Student: The target is an HTH luxR-type domain-containing protein from Bacteroides, perhaps just one domain: MLSEDLEEKNIRLEERISEFIELLENRDALNQDLVNRNRELKAKLNSHLTIKNEFEEDESFLIIGLELLLLLKKHRYNQFKNETHWLLLYAAINMLYGDISGIVKLVGLTSQEMKVCYLTYIGLNNSEQAEILNLEANTIKKYKNRIRNKLKIEEHIQLSVYLSLLSEPNNK

The starting design is a 79-residue minibinder: SDIEEIMAPIVRAILEAARKADSEREARRSVREILSKHMRRLRRSGVFDDDTIIRMMIALFRVAKDEIRRIRRERERRQ

The predicted pose of the binder on its target:
Amino acid sequence: MLSEDLEEKNIRLEERISEFIELLENRDALNQDLVNRNRELKAKLNSHLTIKNEFEEDESFLIIGLELLLLLKKHRYNQFKNETHWLLLYAAINMLYGDISGIVKLVGLTSQEMKVCYLTYIGLNNSEQAEILNLEANTIKKYKNRIRNKLKIEEHIQLSVYLSLLSEPNNK
Amino acid sequence: SDIEEIMAPIVRAILEAARKADSEREARRSVREILSKHMRRLRRSGVFDDDTIIRMMIALFRVAKDEIRRIRRERERRQ
Repeated sequence: MLSEDLEEKNIRLEERISEFIELLENRDALNQDLVNRNRELKAKLNSHLTIKNEFEEDESFLIIGLELLLLLKKHRYNQFKNETHWLLLYAAINMLYGDISGIVKLVGLTSQEMKVCYLTYIGLNNSEQAEILNLEANTIKKYKNRIRNKLKIEEHIQLSVYLSLLSEPNNK
Repeated sequence: SDIEEIMAPIVRAILEAARKADSEREARRSVREILSKHMRRLRRSGVFDDDTIIRMMIALFRVAKDEIRRIRRERERRQ
């Protein structure tokens, strides 16, 4: 009986996931919904900034971080300046791509260097990062050089390659 | 479909972990660890693009959130 209830919930979940994916692929409706949700997320984050341990253990904050990541991959924020959004985004990236925070926290990256580090880690090029951060592409290159120096990365290894190696399990 | 076959065992694992946990905090931690492990493995396999993986992860977290809330309500009724 319990396993039958689980199977029914699983079937309904799969149906809902398929419907959800189809809705996300409908760009016109999704674009408007994402804009409205972005406004709501900003308001929620402003009201929750004082509770630090909720960012890592509460499903609601992890869901927000994943939604921010999805918006980032599909839609670039020209005035994304809320540092709390970046913290939620880092947590989502660490969870999905592999946690690099243990290494990158130790080398004393500035706030902007951390943003460039994580955007590079998820595969965005300099032009994309410049647009998201409202900076010039040359400035992104300067930040990448500073990050490489702080991480002591060998001259021939690109930052993106180094970060990918950090995220991989060390077994062959 | 391929998505359903991949997600069904993950759903069962997160629901079981939430139900076995001694506390809501332990349930949340166990669910996060299970989802993180499975989604990283799936992303590395290259079968789905990142957008699809992210959407799957969001949906699975919502399922887990609902189950954790249901368990909390049941424990409160027993008090």

Where do they meet?

Tutor: Mainly, the binder's second and third helices cover a greasy target patch of Leu62, Ile63, Leu66, Leu69, Leu70, Met95 and Leu96, bordered by charged Glu59, Glu67, Lys73 and Lys74. All structures and outcomes here are model predictions, untested by experiment. Each candidate edits the template, the best binder so far, and is compared with it.

Student: The first candidate changes methionine 57 to leucine and isoleucine 58 to tyrosine. What do they replace?

Tutor: Met57 touches target Leu66, Met95 and Leu96; Ile58 touches target Leu66 and Glu67. The modelled interaction gets much weaker. Leu57 loses Leu96, while Tyr58 leaves its old partners for target Leu30, Asp33, Leu34, Arg37 and Ile63. The ring may be too bulky, though either edit could be responsible.

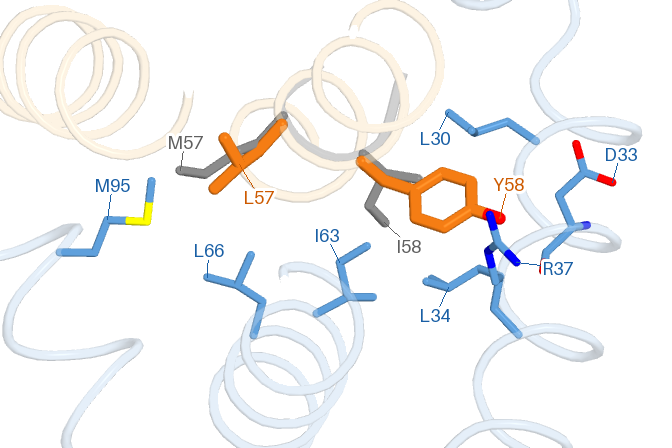
Methionine 57 to leucine and isoleucine 58 to tyrosine near target Leu34, Ile63 and Met95, with old side chains gray, new ones orange and target residues blue. In every panel, a dashed line is a polar contact in that particular model; the text follows the consensus of the predictions, so the two can differ.

Student: What about valine 11 to methionine with aspartate 51 to glutamate?

Tutor: Val11 meets target Leu13; Asp51 touches target Leu70 and forms a salt bridge with Lys74. The pair is predicted to improve binding and becomes the template. Met11 has no steady partner, and Glu51 lies against Leu70 and Lys74 without the bridge. These contacts don't explain the gain.

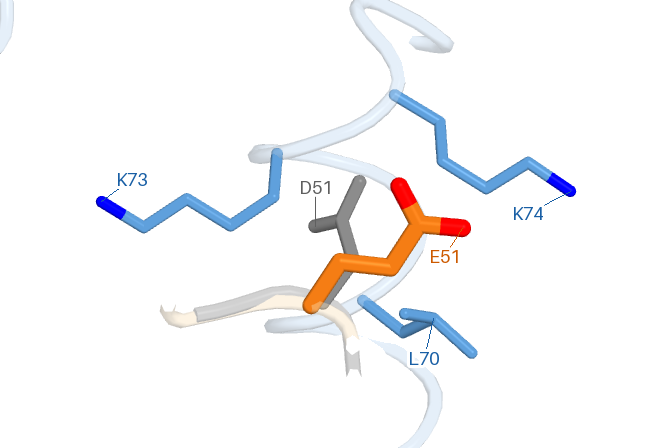
Aspartate 51 to glutamate, with target Leu70, Lys73 and Lys74.

Student: And arginine 43 to leucine with lysine 65 to proline?

Tutor: Arg43 rests on target Leu96 and Tyr97, hydrogen bonding to their backbone; Lys65 touches target Glu59 and hydrogen bonds to Ser60. The candidate scores level with the template, which stays. Both replacements keep the side-chain contacts but lose the hydrogen bonds, which therefore seem dispensable.

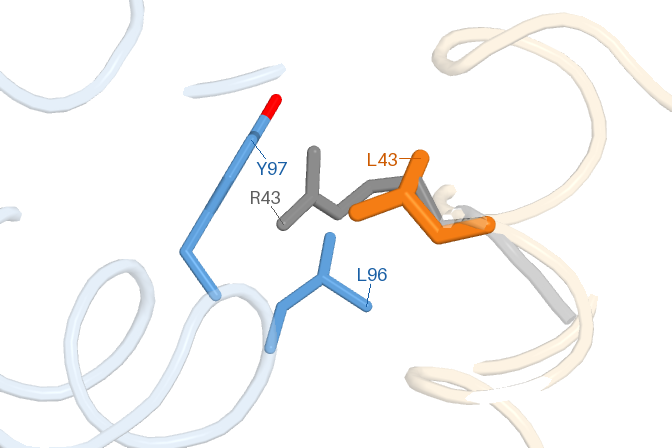
Arginine 43 to leucine, with target Leu96 and Tyr97.

Student: Suppose we change aspartate 50 to tyrosine and isoleucine 58 to phenylalanine?

Tutor: Asp50 has a salt bridge to target Lys73 and a hydrogen bond to Tyr97; Ile58 sits on target Leu66 and Glu67. The modelled interface deteriorates sharply. Tyr50 keeps the hydrogen bond but cannot form the bridge, and Phe58 adds target Leu34 and Ile63. Lost charge pairing, crowding by the ring, or both could be the cause.

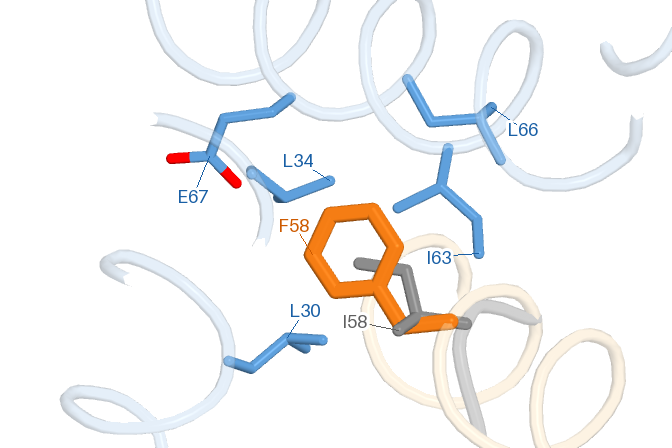
Isoleucine 58 to phenylalanine, with target Leu34, Ile63, Leu66 and Glu67.

Student: How about serine 36 to valine with lysine 65 to glycine?

Tutor: Ser36 only grazes target Met95; Lys65 contacts target Glu59 and Ser60. The modelled interaction gets stronger, so both edits enter the template. Val36 settles against Met95, while Gly65 just brushes Glu59. Binder Glu51 gains a salt bridge to target Lys74, and binder Met56 reaches target Phe20. Valine plausibly suits greasy methionine better than serine does, but neither edit is tested alone.

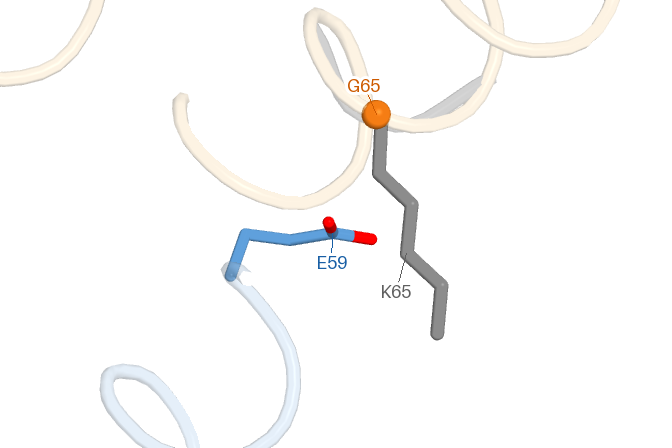
Lysine 65 to glycine, with target Glu59.

Student: What happens with methionine 7 to histidine and isoleucine 58 to lysine?

Tutor: Met7 lies against target Phe20, and Ile58 against target Leu66 and Glu67. This combination is predicted to impair binding. The binder shifts, and His7 finds no steady partner. Lys58 keeps both neighbors and forms a salt bridge with Glu67, which apparently cannot make up for replacing two hydrophobic side chains.

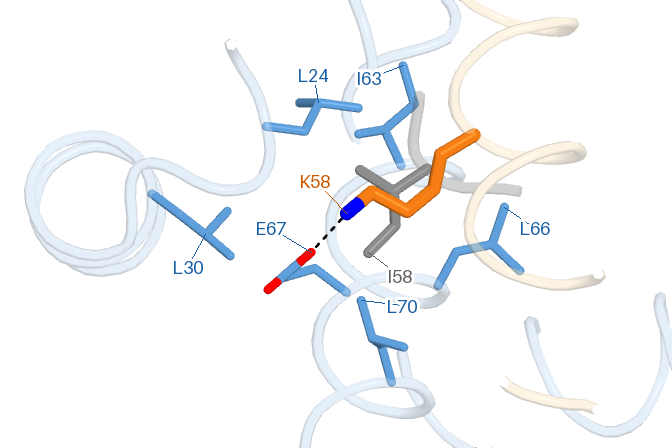
Isoleucine 58 to lysine, with target Ile63, Leu66 and Glu67.

Student: Take glutamate 4 to glutamine with alanine 59 to serine.

Tutor: Glu4 touches target Ile17 and Ile21; Ala59 touches target Phe20. Predicted binding hardly changes, and the template stands. The binder moves, neither replacement holds a steady contact, and binder Met7 and Met56 leave Phe20. That edge of the interface seems to contribute little.

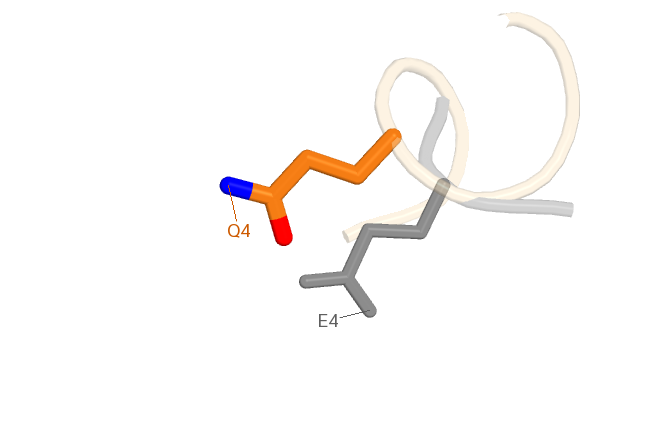
Glutamate 4 to glutamine, with no target residue close enough to draw.

Student: And isoleucine 58 to tyrosine together with alanine 59 to aspartate?

Tutor: Ile58 contacts target Leu66 and Glu67, and Ala59 contacts target Phe20. The result scores far below the template. In a shifted pose, Tyr58 trades Leu66 for target Ile63, and Asp59 has no lasting contact. Every candidate with a ring at 58 falls steeply, suggesting a poor fit, although a charge beside Phe20 may also hurt.

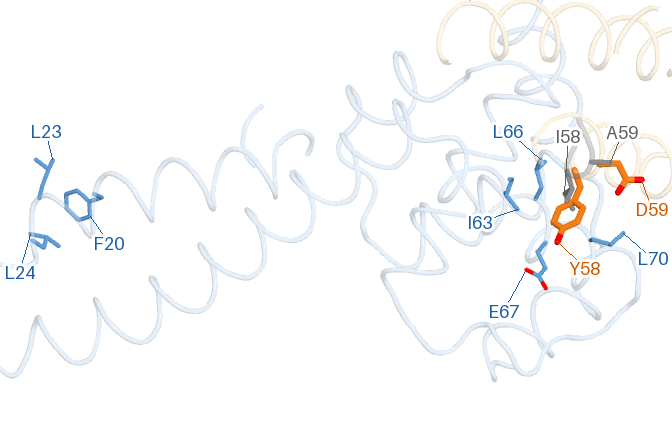
Isoleucine 58 to tyrosine and alanine 59 to aspartate, with target Phe20, Ile63, Leu66 and Glu67.

Student: What of isoleucine 58 to glutamine with arginine 62 to tyrosine?

Tutor: Beside Ile58's contacts with target Leu66 and Glu67, Arg62 forms salt bridges with target Asp33 and Glu67, close to the like-charged Arg37. The modelled interface holds steady, and neither edit is kept. Gln58 touches target Leu34, Ile63 and Leu66, hydrogen bonding to Glu67 and the Ile63 backbone. Tyr62 meets target Leu23 and Arg37 and hydrogen bonds to Asp33. A slim, neutral polar residue thus seems tolerable at 58, at least alongside Tyr62.

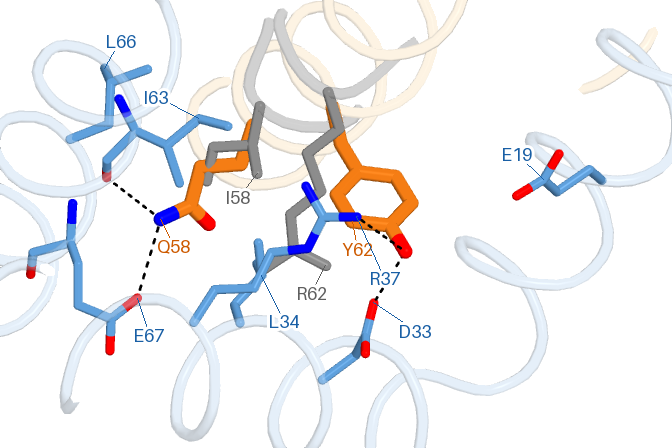
Isoleucine 58 to glutamine and arginine 62 to tyrosine, with target Asp33, Arg37, Ile63 and Glu67.

Student: How does arginine 12 to methionine with isoleucine 54 to leucine fare?

Tutor: Arg12 touches target Leu13; Ile54 nestles among target Leu66, Leu69, Leu70 and Leu96. The candidate scores about even, leaving the template in place. Met12 retains Leu13, and Leu54 loses only Leu66. A similarly sized hydrophobic residue probably fills this leucine cluster adequately.

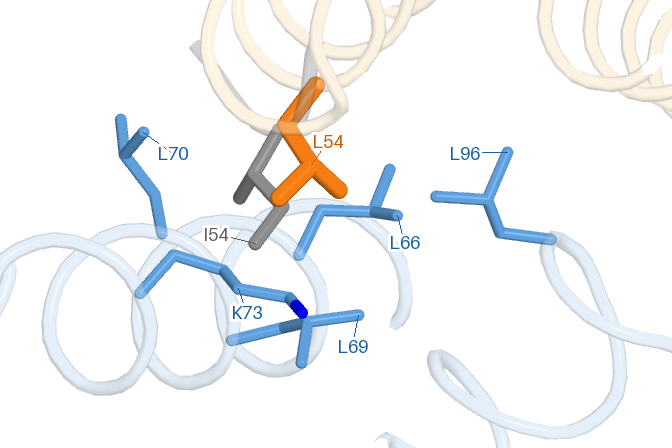
Isoleucine 54 to leucine, with target Leu66, Leu69, Leu70 and Leu96.

Student: And isoleucine 3 to leucine with phenylalanine 61 to leucine?

Tutor: Ile3 meets target Ile21, while Phe61 spans target Glu59, Leu62, Ile63, Leu66 and Met95. The modelled interaction is about as strong as before, so the template remains. Leu3 has no steady contact, and Leu61 gives up Leu66 and Met95. The ring may matter less than its reach suggests.

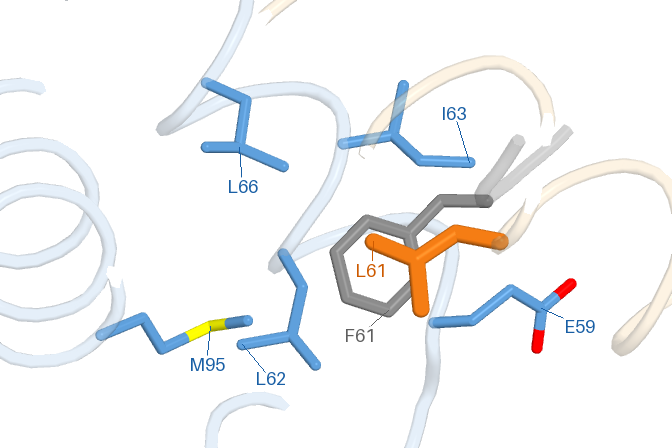
Phenylalanine 61 to leucine, with target Leu62, Ile63, Leu66 and Met95.

Student: Consider arginine 43 to methionine with aspartate 50 to tyrosine.

Tutor: Arg43 touches target Leu96 and Tyr97, hydrogen bonding to the Leu96 backbone. Asp50 has its salt bridge to target Lys73 and hydrogen bond to Tyr97. The modelled interface deteriorates. Both replacements keep their neighbors but lose those polar bonds. Since leucine was tolerated at 43, losing aspartate at 50 is the likelier cause.

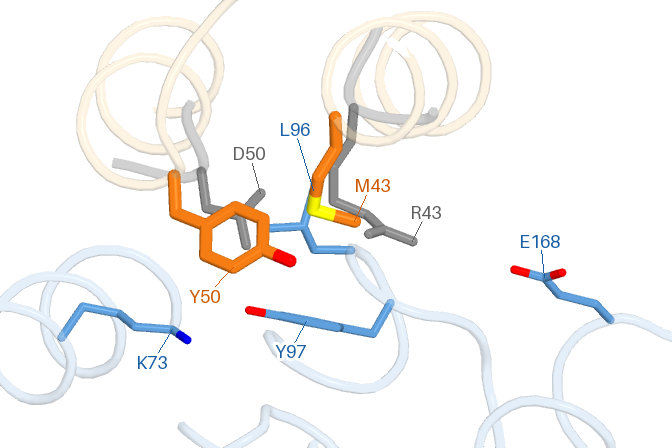
Arginine 43 to methionine and aspartate 50 to tyrosine, with target Lys73, Leu96 and Tyr97.

Student: What about isoleucine 3 to serine with methionine 39 to phenylalanine?

Tutor: Ile3 rests on target Ile21, and Met39 skims target Leu96. Predicted binding is essentially unchanged, and the template is retained. Ser3 loses its contact, and Phe39 still only skims Leu96. Both positions look peripheral.

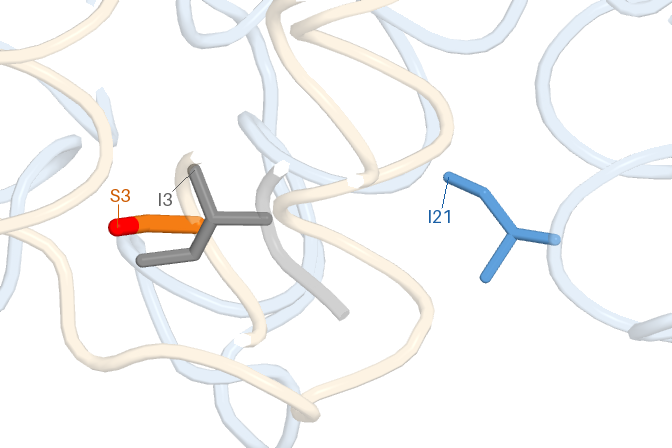
Isoleucine 3 to serine, with target Ile21.

Student: And phenylalanine 61 to alanine with arginine 62 to lysine?

Tutor: Phe61 covers the target patch around Leu62, Ile63, Leu66 and Met95; Arg62 pairs with target Asp33 and Glu67. This scores on a par with the template and is not adopted. Ala61 and Lys62 each touch only Ile63, and the salt bridges are gone. The contacts don't explain why so much loss costs so little.

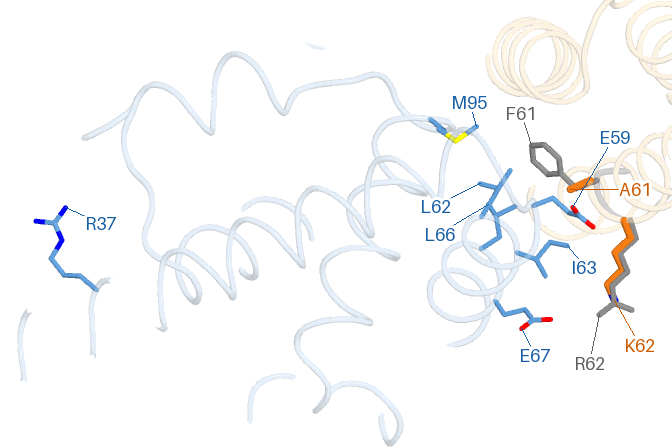
Phenylalanine 61 to alanine and arginine 62 to lysine, with target Leu62, Ile63, Glu67 and Met95.

Student: Suppose we change glutamate 4 to lysine and arginine 62 to glutamine?

Tutor: Glu4 contacts target Ile17 and Ile21, and Arg62 bridges target Asp33 and Glu67. The modelled interaction neither strengthens nor weakens appreciably, so the template stays. Lys4 keeps Ile21, and Gln62 touches target Leu23. Perhaps repulsion from target Arg37 offsets arginine's salt bridges, making it easy to replace.

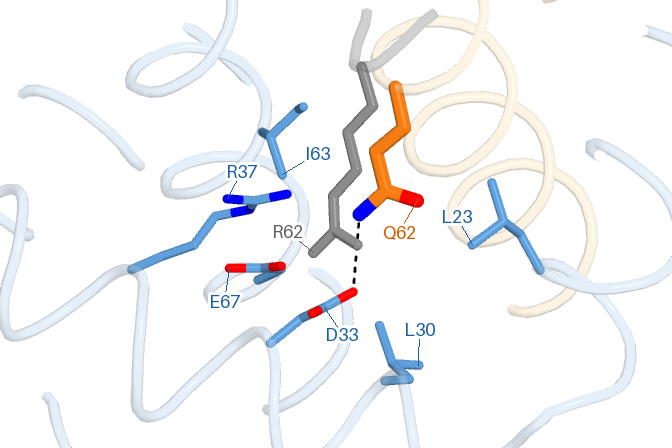
Arginine 62 to glutamine, with target Leu23, Asp33, Arg37 and Glu67.

Student: How about glutamate 51 to glutamine with arginine 69 to tyrosine?

Tutor: Glu51 touches target Leu70 and has a salt bridge to Lys74; Arg69 has one to target Glu59. The modelled interface is much the same in quality, and the edits are dropped. The binder shifts, Gln51 touches Leu70 and hydrogen bonds to the target Lys73 backbone, and Tyr69 grazes target Arg16. Neither bridge appears essential.

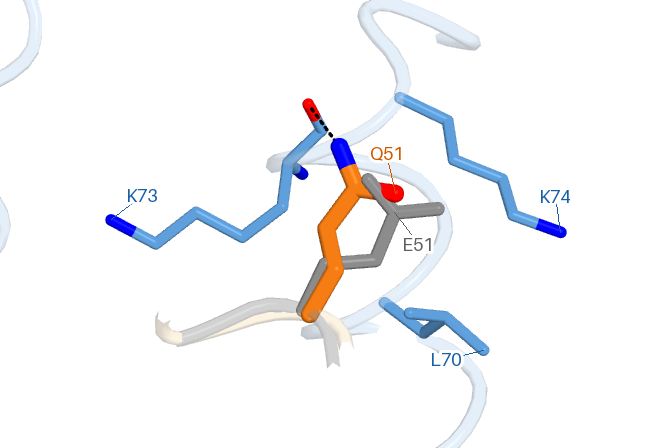
Glutamate 51 to glutamine, with target Leu70, Lys73 and Lys74.

Student: Which design comes out best overall?

Tutor: The template carrying valine 11 to methionine, serine 36 to valine, aspartate 51 to glutamate and lysine 65 to glycine. It scores far above the start, with a confidently predicted interface in which Met11 now touches target Leu13 and Phe20.

Its sequence is: SDIEEIMAPIMRAILEAARKADSEREARRSVREILVKHMRRLRRSGVFDDETIIRMMIALFRVAGDEIRRIRRERERRQ

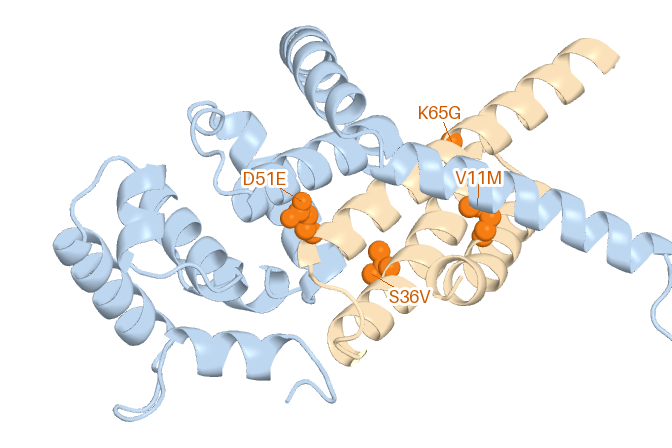
The whole final complex, with the target pale blue, the binder pale orange and side chains that differ from the start as orange spheres.

Student: So what does this target want from a binder?

Tutor: The predictions favor a hydrophobic core: isoleucine or leucine at binder position 54 among the target's leucines, Met57 against target Leu66 and Leu96, and probably valine at 36 against target Met95. Position 58 appears to need a modest, uncharged side chain beside target Leu66 and Glu67, and position 50 an aspartate facing target Lys73 and Tyr97. Binder positions 3, 4, 43, 61 and 62 are forgiving. Because edits come in pairs, these assignments are inferences, but the predictions argue against aromatic rings at 58, less firmly against lysine there, and against tyrosine at 50.